# Reshaping a nanobody against a hookworm saposin protein

The target is a saposin B-type domain-containing protein from Ancylostoma ceylanicum: MKIFLLLLIAAFGYVQPTKWSECEVCAFVMTSLRRVFGDDDLRDSCPDCLAPEALDRMVCDTLAEDTSDKDAIEFCYYLLRQVRSRDLIEEIMKLHPWYDRRTDRFCASEFELEDCRR

The starting nanobody, numbered sequentially rather than by an antibody scheme: QVQLVESGGGSAQPGGSLRLSCAVSGSSVFVYAMGWFRQAPGKQRELVARINLNSGRTNYADSVKGRFTISRDNGWNTVYLQSNSLKPEDSAVYYCNVEAYDFSAGSKADYWGQGTQVTVSS

Here is the predicted structure of the unmutated complex.
Amino acid sequence: MKIFLLLLIAAFGYVQPTKWSECEVCAFVMTSLRRVFGDDDLRDSCPDCLAPEALDRMVCDTLAEDTSDKDAIEFCYYLLRQVRSRDLIEEIMKLHPWYDRRTDRFCASEFELEDCRR
Amino acid sequence: QVQLVESGGGSAQPGGSLRLSCAVSGSSVFVYAMGWFRQAPGKQRELVARINLNSGRTNYADSVKGRFTISRDNGWNTVYLQSNSLKPEDSAVYYCNVEAYDFSAGSKADYWGQGTQVTVSS
Repeated sequence: MKIFLLLLIAAFGYVQPTKWSECEVCAFVMTSLRRVFGDDDLRDSCPDCLAPEALDRMVCDTLAEDTSDKDAIEFCYYLLRQVRSRDLIEEIMKLHPWYDRRTDRFCASEFELEDCRR
Repeated sequence: QVQLVESGGGSAQPGGSLRLSCAVSGSSVFVYAMGWFRQAPGKQRELVARINLNSGRTNYADSVKGRFTISRDNGWNTVYLQSNSLKPEDSAVYYCNVEAYDFSAGSKADYWGQGTQVTVSS
């Protein structure tokens, strides 16, 4: 049933784009991280829930519910690794807790994603 | 535990409007999508509208495109379904759906509201 959720949505008039741009993936990742790290109750009650493997599942596995684009999903994991290796959480916490144009500008600048400038 | 508070249902005339709302609260979950499903008597529950809270992407059933709009209230974990140009065929019980990652289970979970009746008189 979960495997066919995407197919069911598409079949019943739900149109899901089959491809995500790198900019769209970046905005999704950064917004997801902003919301998770901004959740005081989660940080206080489950610090292990913010461990790298837990974040990989929470962010990028949920992207896989919205797309079957393997390149987008792999880029999602790549971005999480970049956030960790470059220690970007403090900068991400300056973003709005939901998507807006500031997130696109961050993605364009931080990851040189030209499609964020459209 | 997740709690859903639905409101905004009721009766309308054809061509009228209603605004449904769904507020979610809870601990140990990360809500990544919210939406509305509906079920008329004798029919299967069908998606009406869905919004991904992290990307802003929206999805609509063909039968409601251009008439219904899903939106969110930033920072309050509330979504709205603005339902315009209502038809008798829109009469159904509308269920809020919350898609979340449950950190205690280490997996995804769906949560459902109790449902609210929308009736469009013919």

All structures and effects on binding below are a prediction model's plausible guesses, not measurements.

## CDR2 and CDR3 along the target's helices

Trial 1 made three substitutions in the nanobody, N59→Q, Y101→A and D110→G, and ranked far worse than its parent, the starting design. No reliable pose emerged. Of the three original residues, only Y101 in CDR3 had steadily engaged the target, lying against its R57 and M58 and hydrogen bonding to the arginine. Losing that ring is a plausible cause, but it was not tested alone.

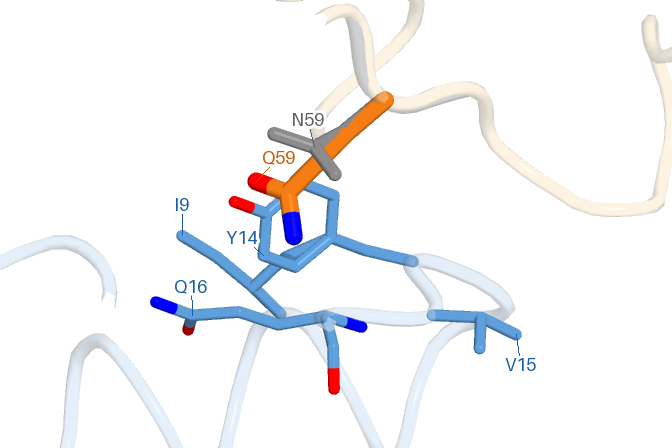
N59→Q laid onto the parent's pose, with the old side chain in gray, the new one in orange and target residues I9, Y14, V15 and Q16 in blue. The close-ups each come from a single predicted structure, whose polar contacts are dashed; the description keeps to bonds found in a majority of the models.

Trial 2 paired N54→Q with F103→Y, and predicted binding was essentially unchanged. In CDR2, the longer glutamine stayed against the target's F28 but traded hydrogen bonds with target S32 and R35 for a backbone hydrogen bond with T31. In CDR3, tyrosine met the same target residues as phenylalanine: L42, C49 and M58. The parent was kept.

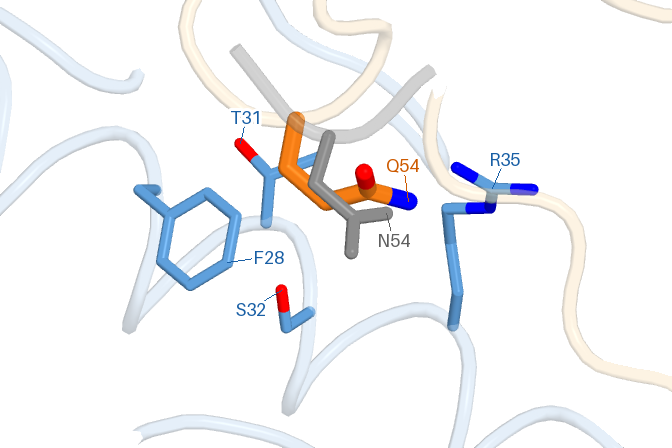
N54→Q with target residues F28, T31, S32 and R35.

With R50→Y in CDR2, trial 3 ranked level with the parent, which stayed. The arginine's salt bridge to target D66 gave way to a tyrosine contact with target V15. The pose shifted and the nanobody's K108 paired with D66 instead, which may have offset the loss.

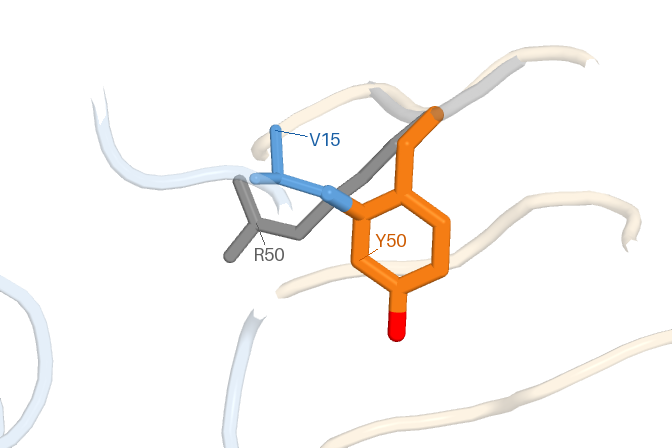
R50→Y near target V15, with the parent laid onto the new pose.

Trial 4, F103→L, left the modelled interface about as good as before and was not adopted. Leucine kept the contacts with target L42, C49 and M58 and also reached C46. This hydrophobic patch apparently accepted a branched side chain as readily as a ring.

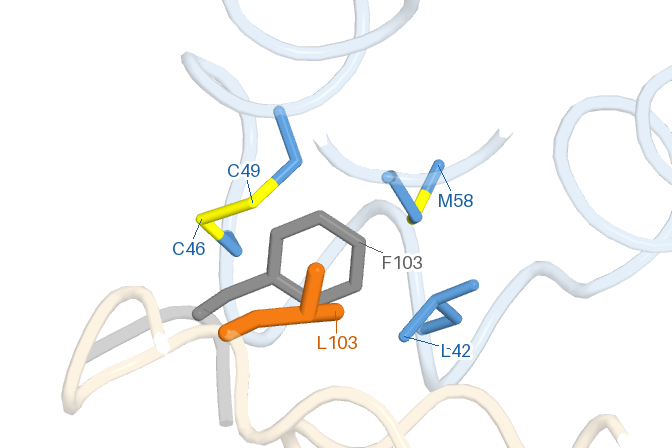
F103→L with target residues L42, C46, C49 and M58.

Trial 5 combined N59→L and Y101→E, with no real change in rank or of parent. Position 59 in CDR2 still had no steady partner. The glutamate lost tyrosine's contact with target M58 but formed a salt bridge with target R57, and in a shifted pose the nanobody's R50 paired with target E65. Charge pairing may have stood in for the ring.

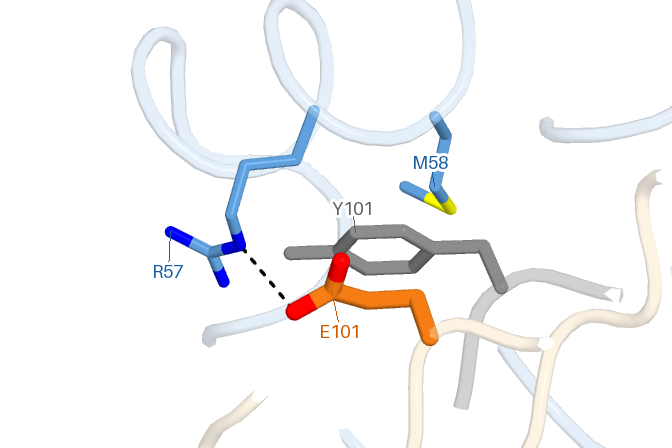
Y101→E with target residues R57 and M58.

Trial 6 introduced L53→K in CDR2 and ranked much like the parent, which was retained. Leucine had only grazed the target's T31 and R35. Lysine lay against R35, bringing two positive charges together, and the nanobody's N52 lost its hydrogen bond to target D66. The contacts do not explain why this cost so little.

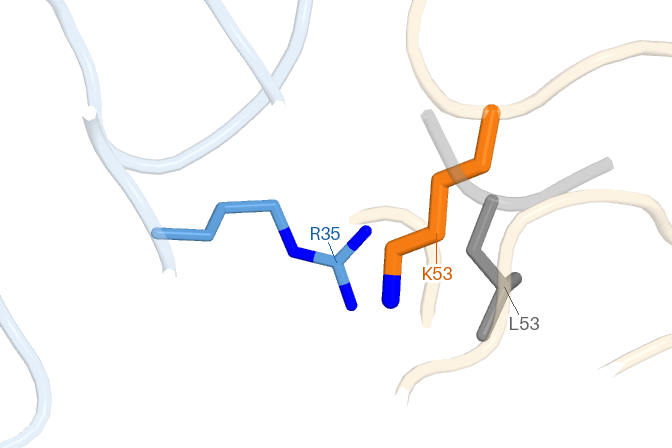
L53→K beside target R35.

## Around the target's E65 and D66

In trial 7, Y32→F in CDR1 strengthened predicted binding and became the parent. Tyrosine had rested on the target's T62, while phenylalanine touched both T62 and E65. The hydroxyl had made no hydrogen bond to the target, so removing it may have let the ring settle closer without burying an unpaired polar group.

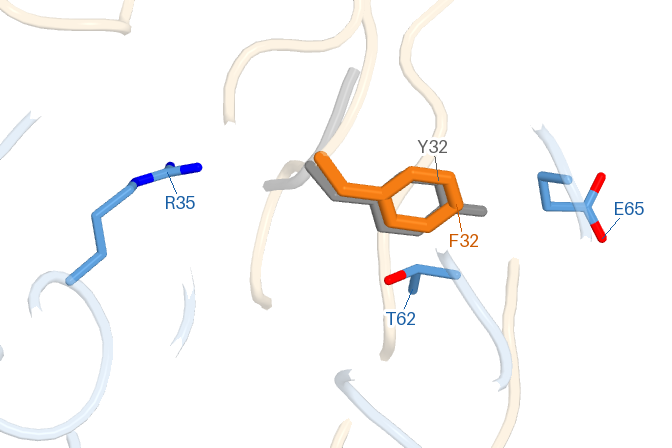
Y32→F with target residues R35, T62 and E65.

Trial 8 reversed a CDR3 charge with E99→R, and the ranking held steady. The glutamate had sat near the like-charged E65 of the target, and arginine formed a salt bridge with it. Turning repulsion into attraction ought to help, and the contacts do not show why it made no difference. The parent remained.

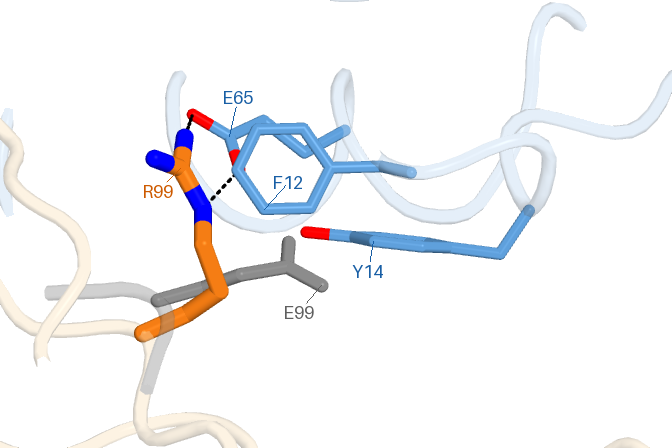
E99→R with target residues F12, Y14 and E65.

## CDR2 beside the target's W20 and F28

Trial 9 added two acids, N54→E and Y101→D, and predicted binding was far weaker. The model could not place the nanobody with confidence. In the parent, N54 had nestled against target F28, T31 and S32, hydrogen bonding to S32 and R35. Glutamate cannot donate hydrogen bonds as an amide does, and aspartate may be too short to reach target R57 as E101 had. Either substitution could have been responsible.

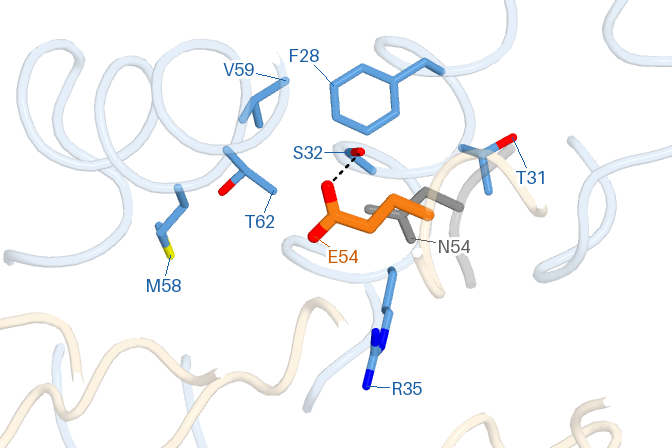
N54→E with target residues including F28, T31, S32 and R35.

The modelled interface deteriorated in trial 10, which made L53→I and R57→N in CDR2. The nanobody's R57 had lain against target W20 and formed a salt bridge with E24, but the short, neutral asparagine hardly reached either. Isoleucine met target W98 as the pose shifted, while the framework's W76 lost touch with target R35 and W98. The missing arginine is the likelier cause, though the substitutions were not separated.

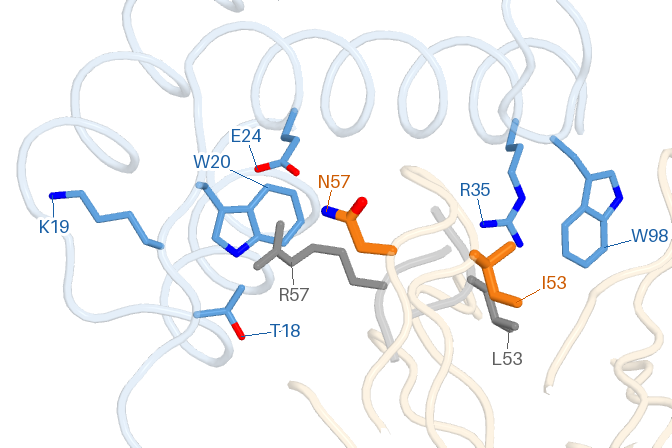
R57→N and L53→I with target residues including W20, E24, R35 and W98.

## CDR3 at the target's L42 and E65

Trial 11, F103→D with K108→Y, ranked far below the parent. No dependable pose was found. Aspartate put a charge where phenylalanine had covered the target's L42, C49 and M58, and tyrosine could not replace lysine's salt bridge with target E65. Both are chemically poor matches, and their effects cannot be told apart.

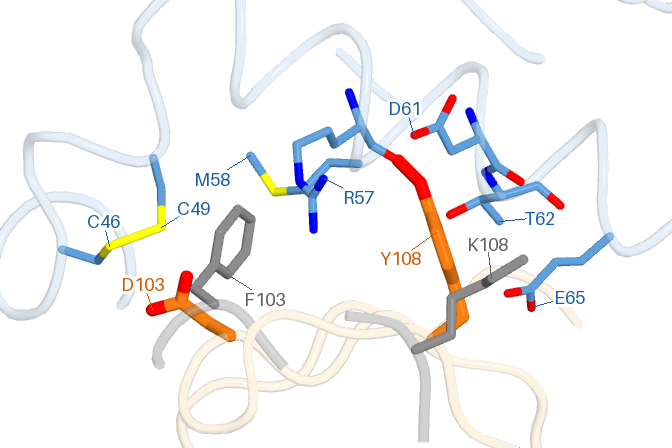
K108→Y and F103→D with target residues including C49, M58, T62 and E65.

Trial 12 changed the same positions by F103→W and K108→R, and the modelled interface improved. Tryptophan stayed on target L42 and C49 but left M58, while arginine preserved the salt bridge with E65. The pose shifted, and the backbone of the nanobody's N54 gained a hydrogen bond to that of target F28. Larger side chains of the same character may have seated the loops better, though neither can be credited alone. Both were carried into the new parent.

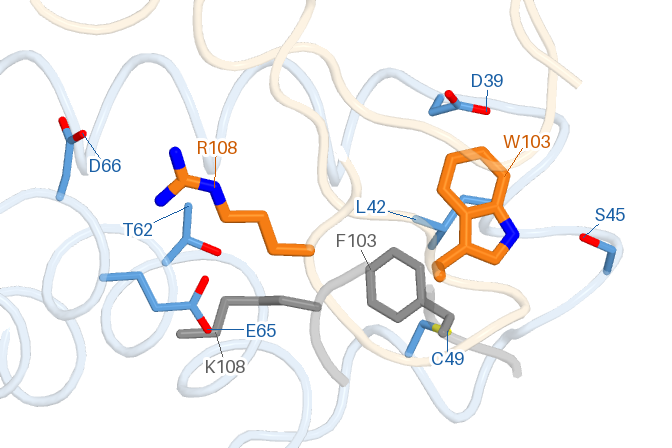
F103→W and K108→R with target residues including L42, C49, T62 and E65.

## Positions 53 and 54 near the target's R35

For trial 13, N54→Q with D110→N, predicted binding was weaker. Glutamine kept hydrogen bonds with target T31 and R35 but lost those with S32 and the F28 backbone. Position 110 in CDR3 had no steady contact either way. N54→Q had been tolerated in trial 2, so either this parent's pose was less accommodating or D110→N had an indirect cost.

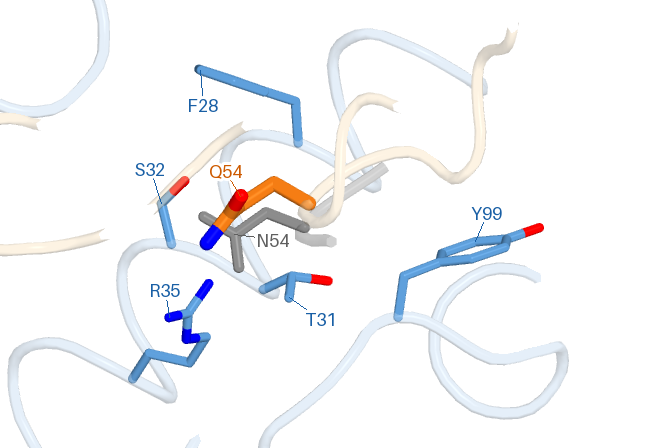
N54→Q with target residues F28, T31, S32, R35 and Y99.

Trial 14 brought together L53→N, N54→S and R108→Q, and the modelled interface deteriorated sharply. The model settled on no trustworthy pose. In the parent, L53 had touched target W98, N54 had hydrogen bonded along the target helix from F28 to R35, and R108 had paired with target E65. A polar group, a shorter side chain and a lost charge put each of these at risk, so no single cause stands out.

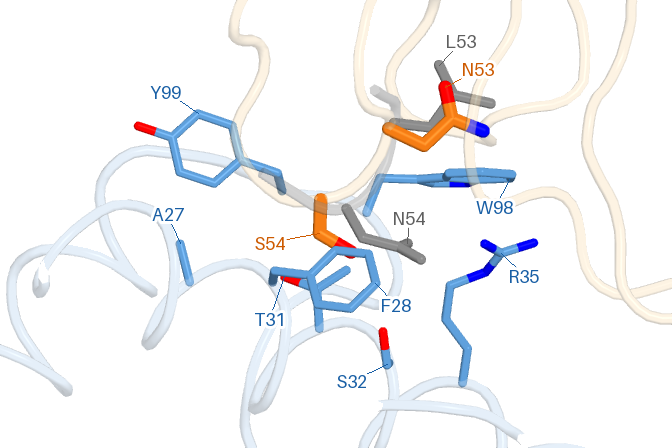
N54→S and L53→N laid onto the parent's pose, with target residues including F28, S32, R35 and W98.

## Across the three loops

Trial 15 paired E99→R with G106→P, both in CDR3, and ranked worse. Position 99 exchanged an unfavorable approach to target D66 for a salt bridge with E65, while position 106 made no steady contact before or after. The nanobody's N54 lost its backbone hydrogen bond with target F28. Proline may have constrained the loop, but the contacts give no clear explanation.

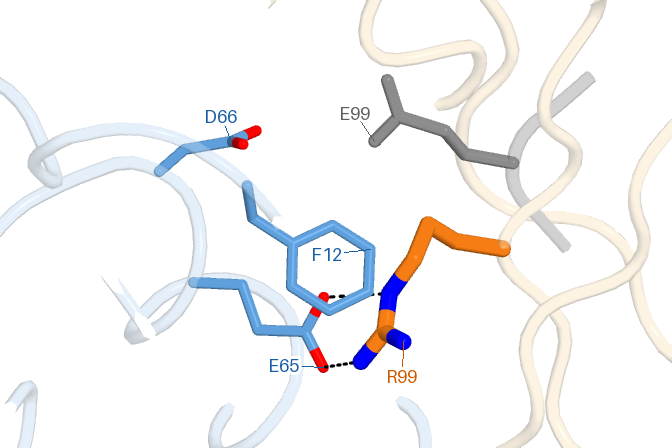
E99→R with target residues F12, E65 and D66.

Trial 16 made one substitution in CDR2, N52→S, and predicted binding became much weaker. Asparagine had rested against the target's F28, which the smaller serine only brushed. Nearby, the nanobody's N54 lost its contact with target T31 and its backbone hydrogen bond with F28, and the nanobody's R57 lost a hydrogen bond to the backbone of target K19. This spread of losses suggests that N52 helped hold the whole loop in place.

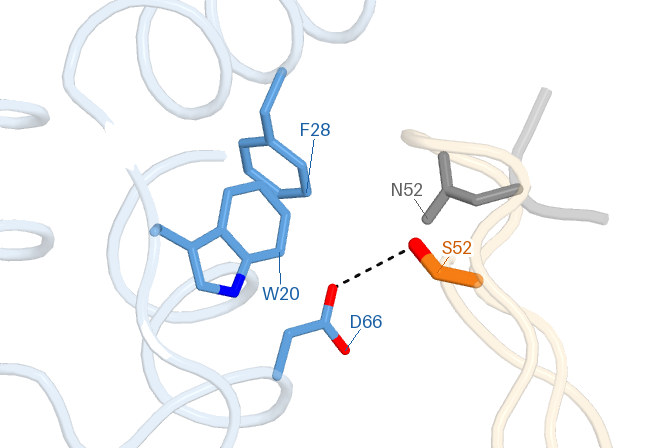
N52→S with target residues W20, F28 and D66.

Trial 17 combined F30→L, E99→R and G106→P, and it ranked better, replacing the parent. In CDR1, phenylalanine had pressed against target R35 and V36, whereas leucine only skimmed these and D39, L42 and M58. R99 now formed salt bridges with both E65 and D66 of the target, and W103 gained contacts with target D41, S45 and C46. P106 still had no steady partner.

This variant differed from trial 15 only by F30→L, so that substitution made the difference in this background. The smaller side chain may have given CDR3 room to settle. Whether it would help without the other two substitutions was not tested.

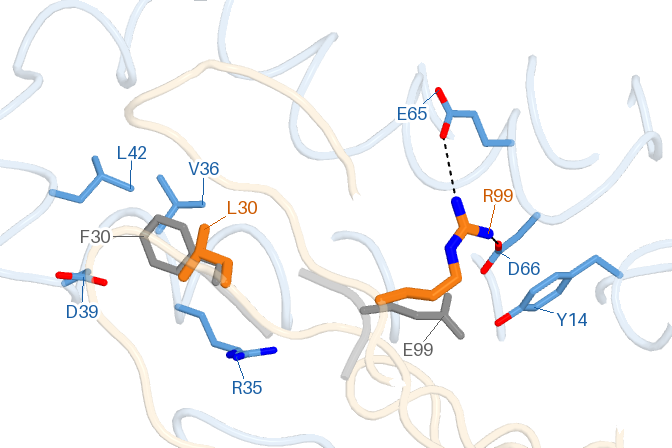
F30→L and E99→R with target residues including R35, V36, L42, E65 and D66.

## What this target wants from a binder

The best design came from trial 17 and carried F30→L, Y32→F, E99→R, F103→W, G106→P and K108→R. It ranked far better than the start, with a moderately confident predicted interface.

Its sequence: QVQLVESGGGSAQPGGSLRLSCAVSGSSVLVFAMGWFRQAPGKQRELVARINLNSGRTNYADSVKGRFTISRDNGWNTVYLQSNSLKPEDSAVYYCNVRAYDWSAPSRADYWGQGTQVTVSS

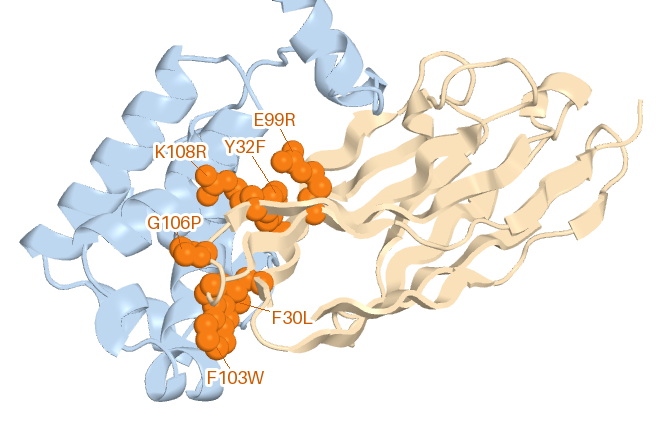
The final complex, with the target in pale blue, the nanobody in pale orange and side chains that differ from the start as orange spheres.

The predictions favor a CDR2 that fits closely along the target from W20 to R35. That means keeping the nanobody's N52 against target F28, its N54 hydrogen bonded to S32 and R35, and its R57 reaching W20 and E24. Shrinking N52 was the clearest single mistake by the model's ranking, and no variant that changed position 54 or 57 came out ahead.

Facing the target's acidic E65 and D66, the predictions favor positive side chains. The best design supplied arginines at nanobody positions 50, 99 and 108, although R50 was replaceable and R99 brought no gain by itself. Both variants that removed the charge at 108 lost their pose, each with other substitutions present.

The modelled interface also favors a bulky hydrophobic residue at nanobody position 103 over target L42 and its neighboring cysteines, phenylalanine at 32 against target T62, and leucine at 30 alongside R99 and P106. Position 101 tolerated glutamate in place of tyrosine near target R57. Alanine or aspartate at 101 and aspartate at 103 appeared only in combinations that ranked far worse, so the predictions argue for avoiding them, without showing that any one was to blame.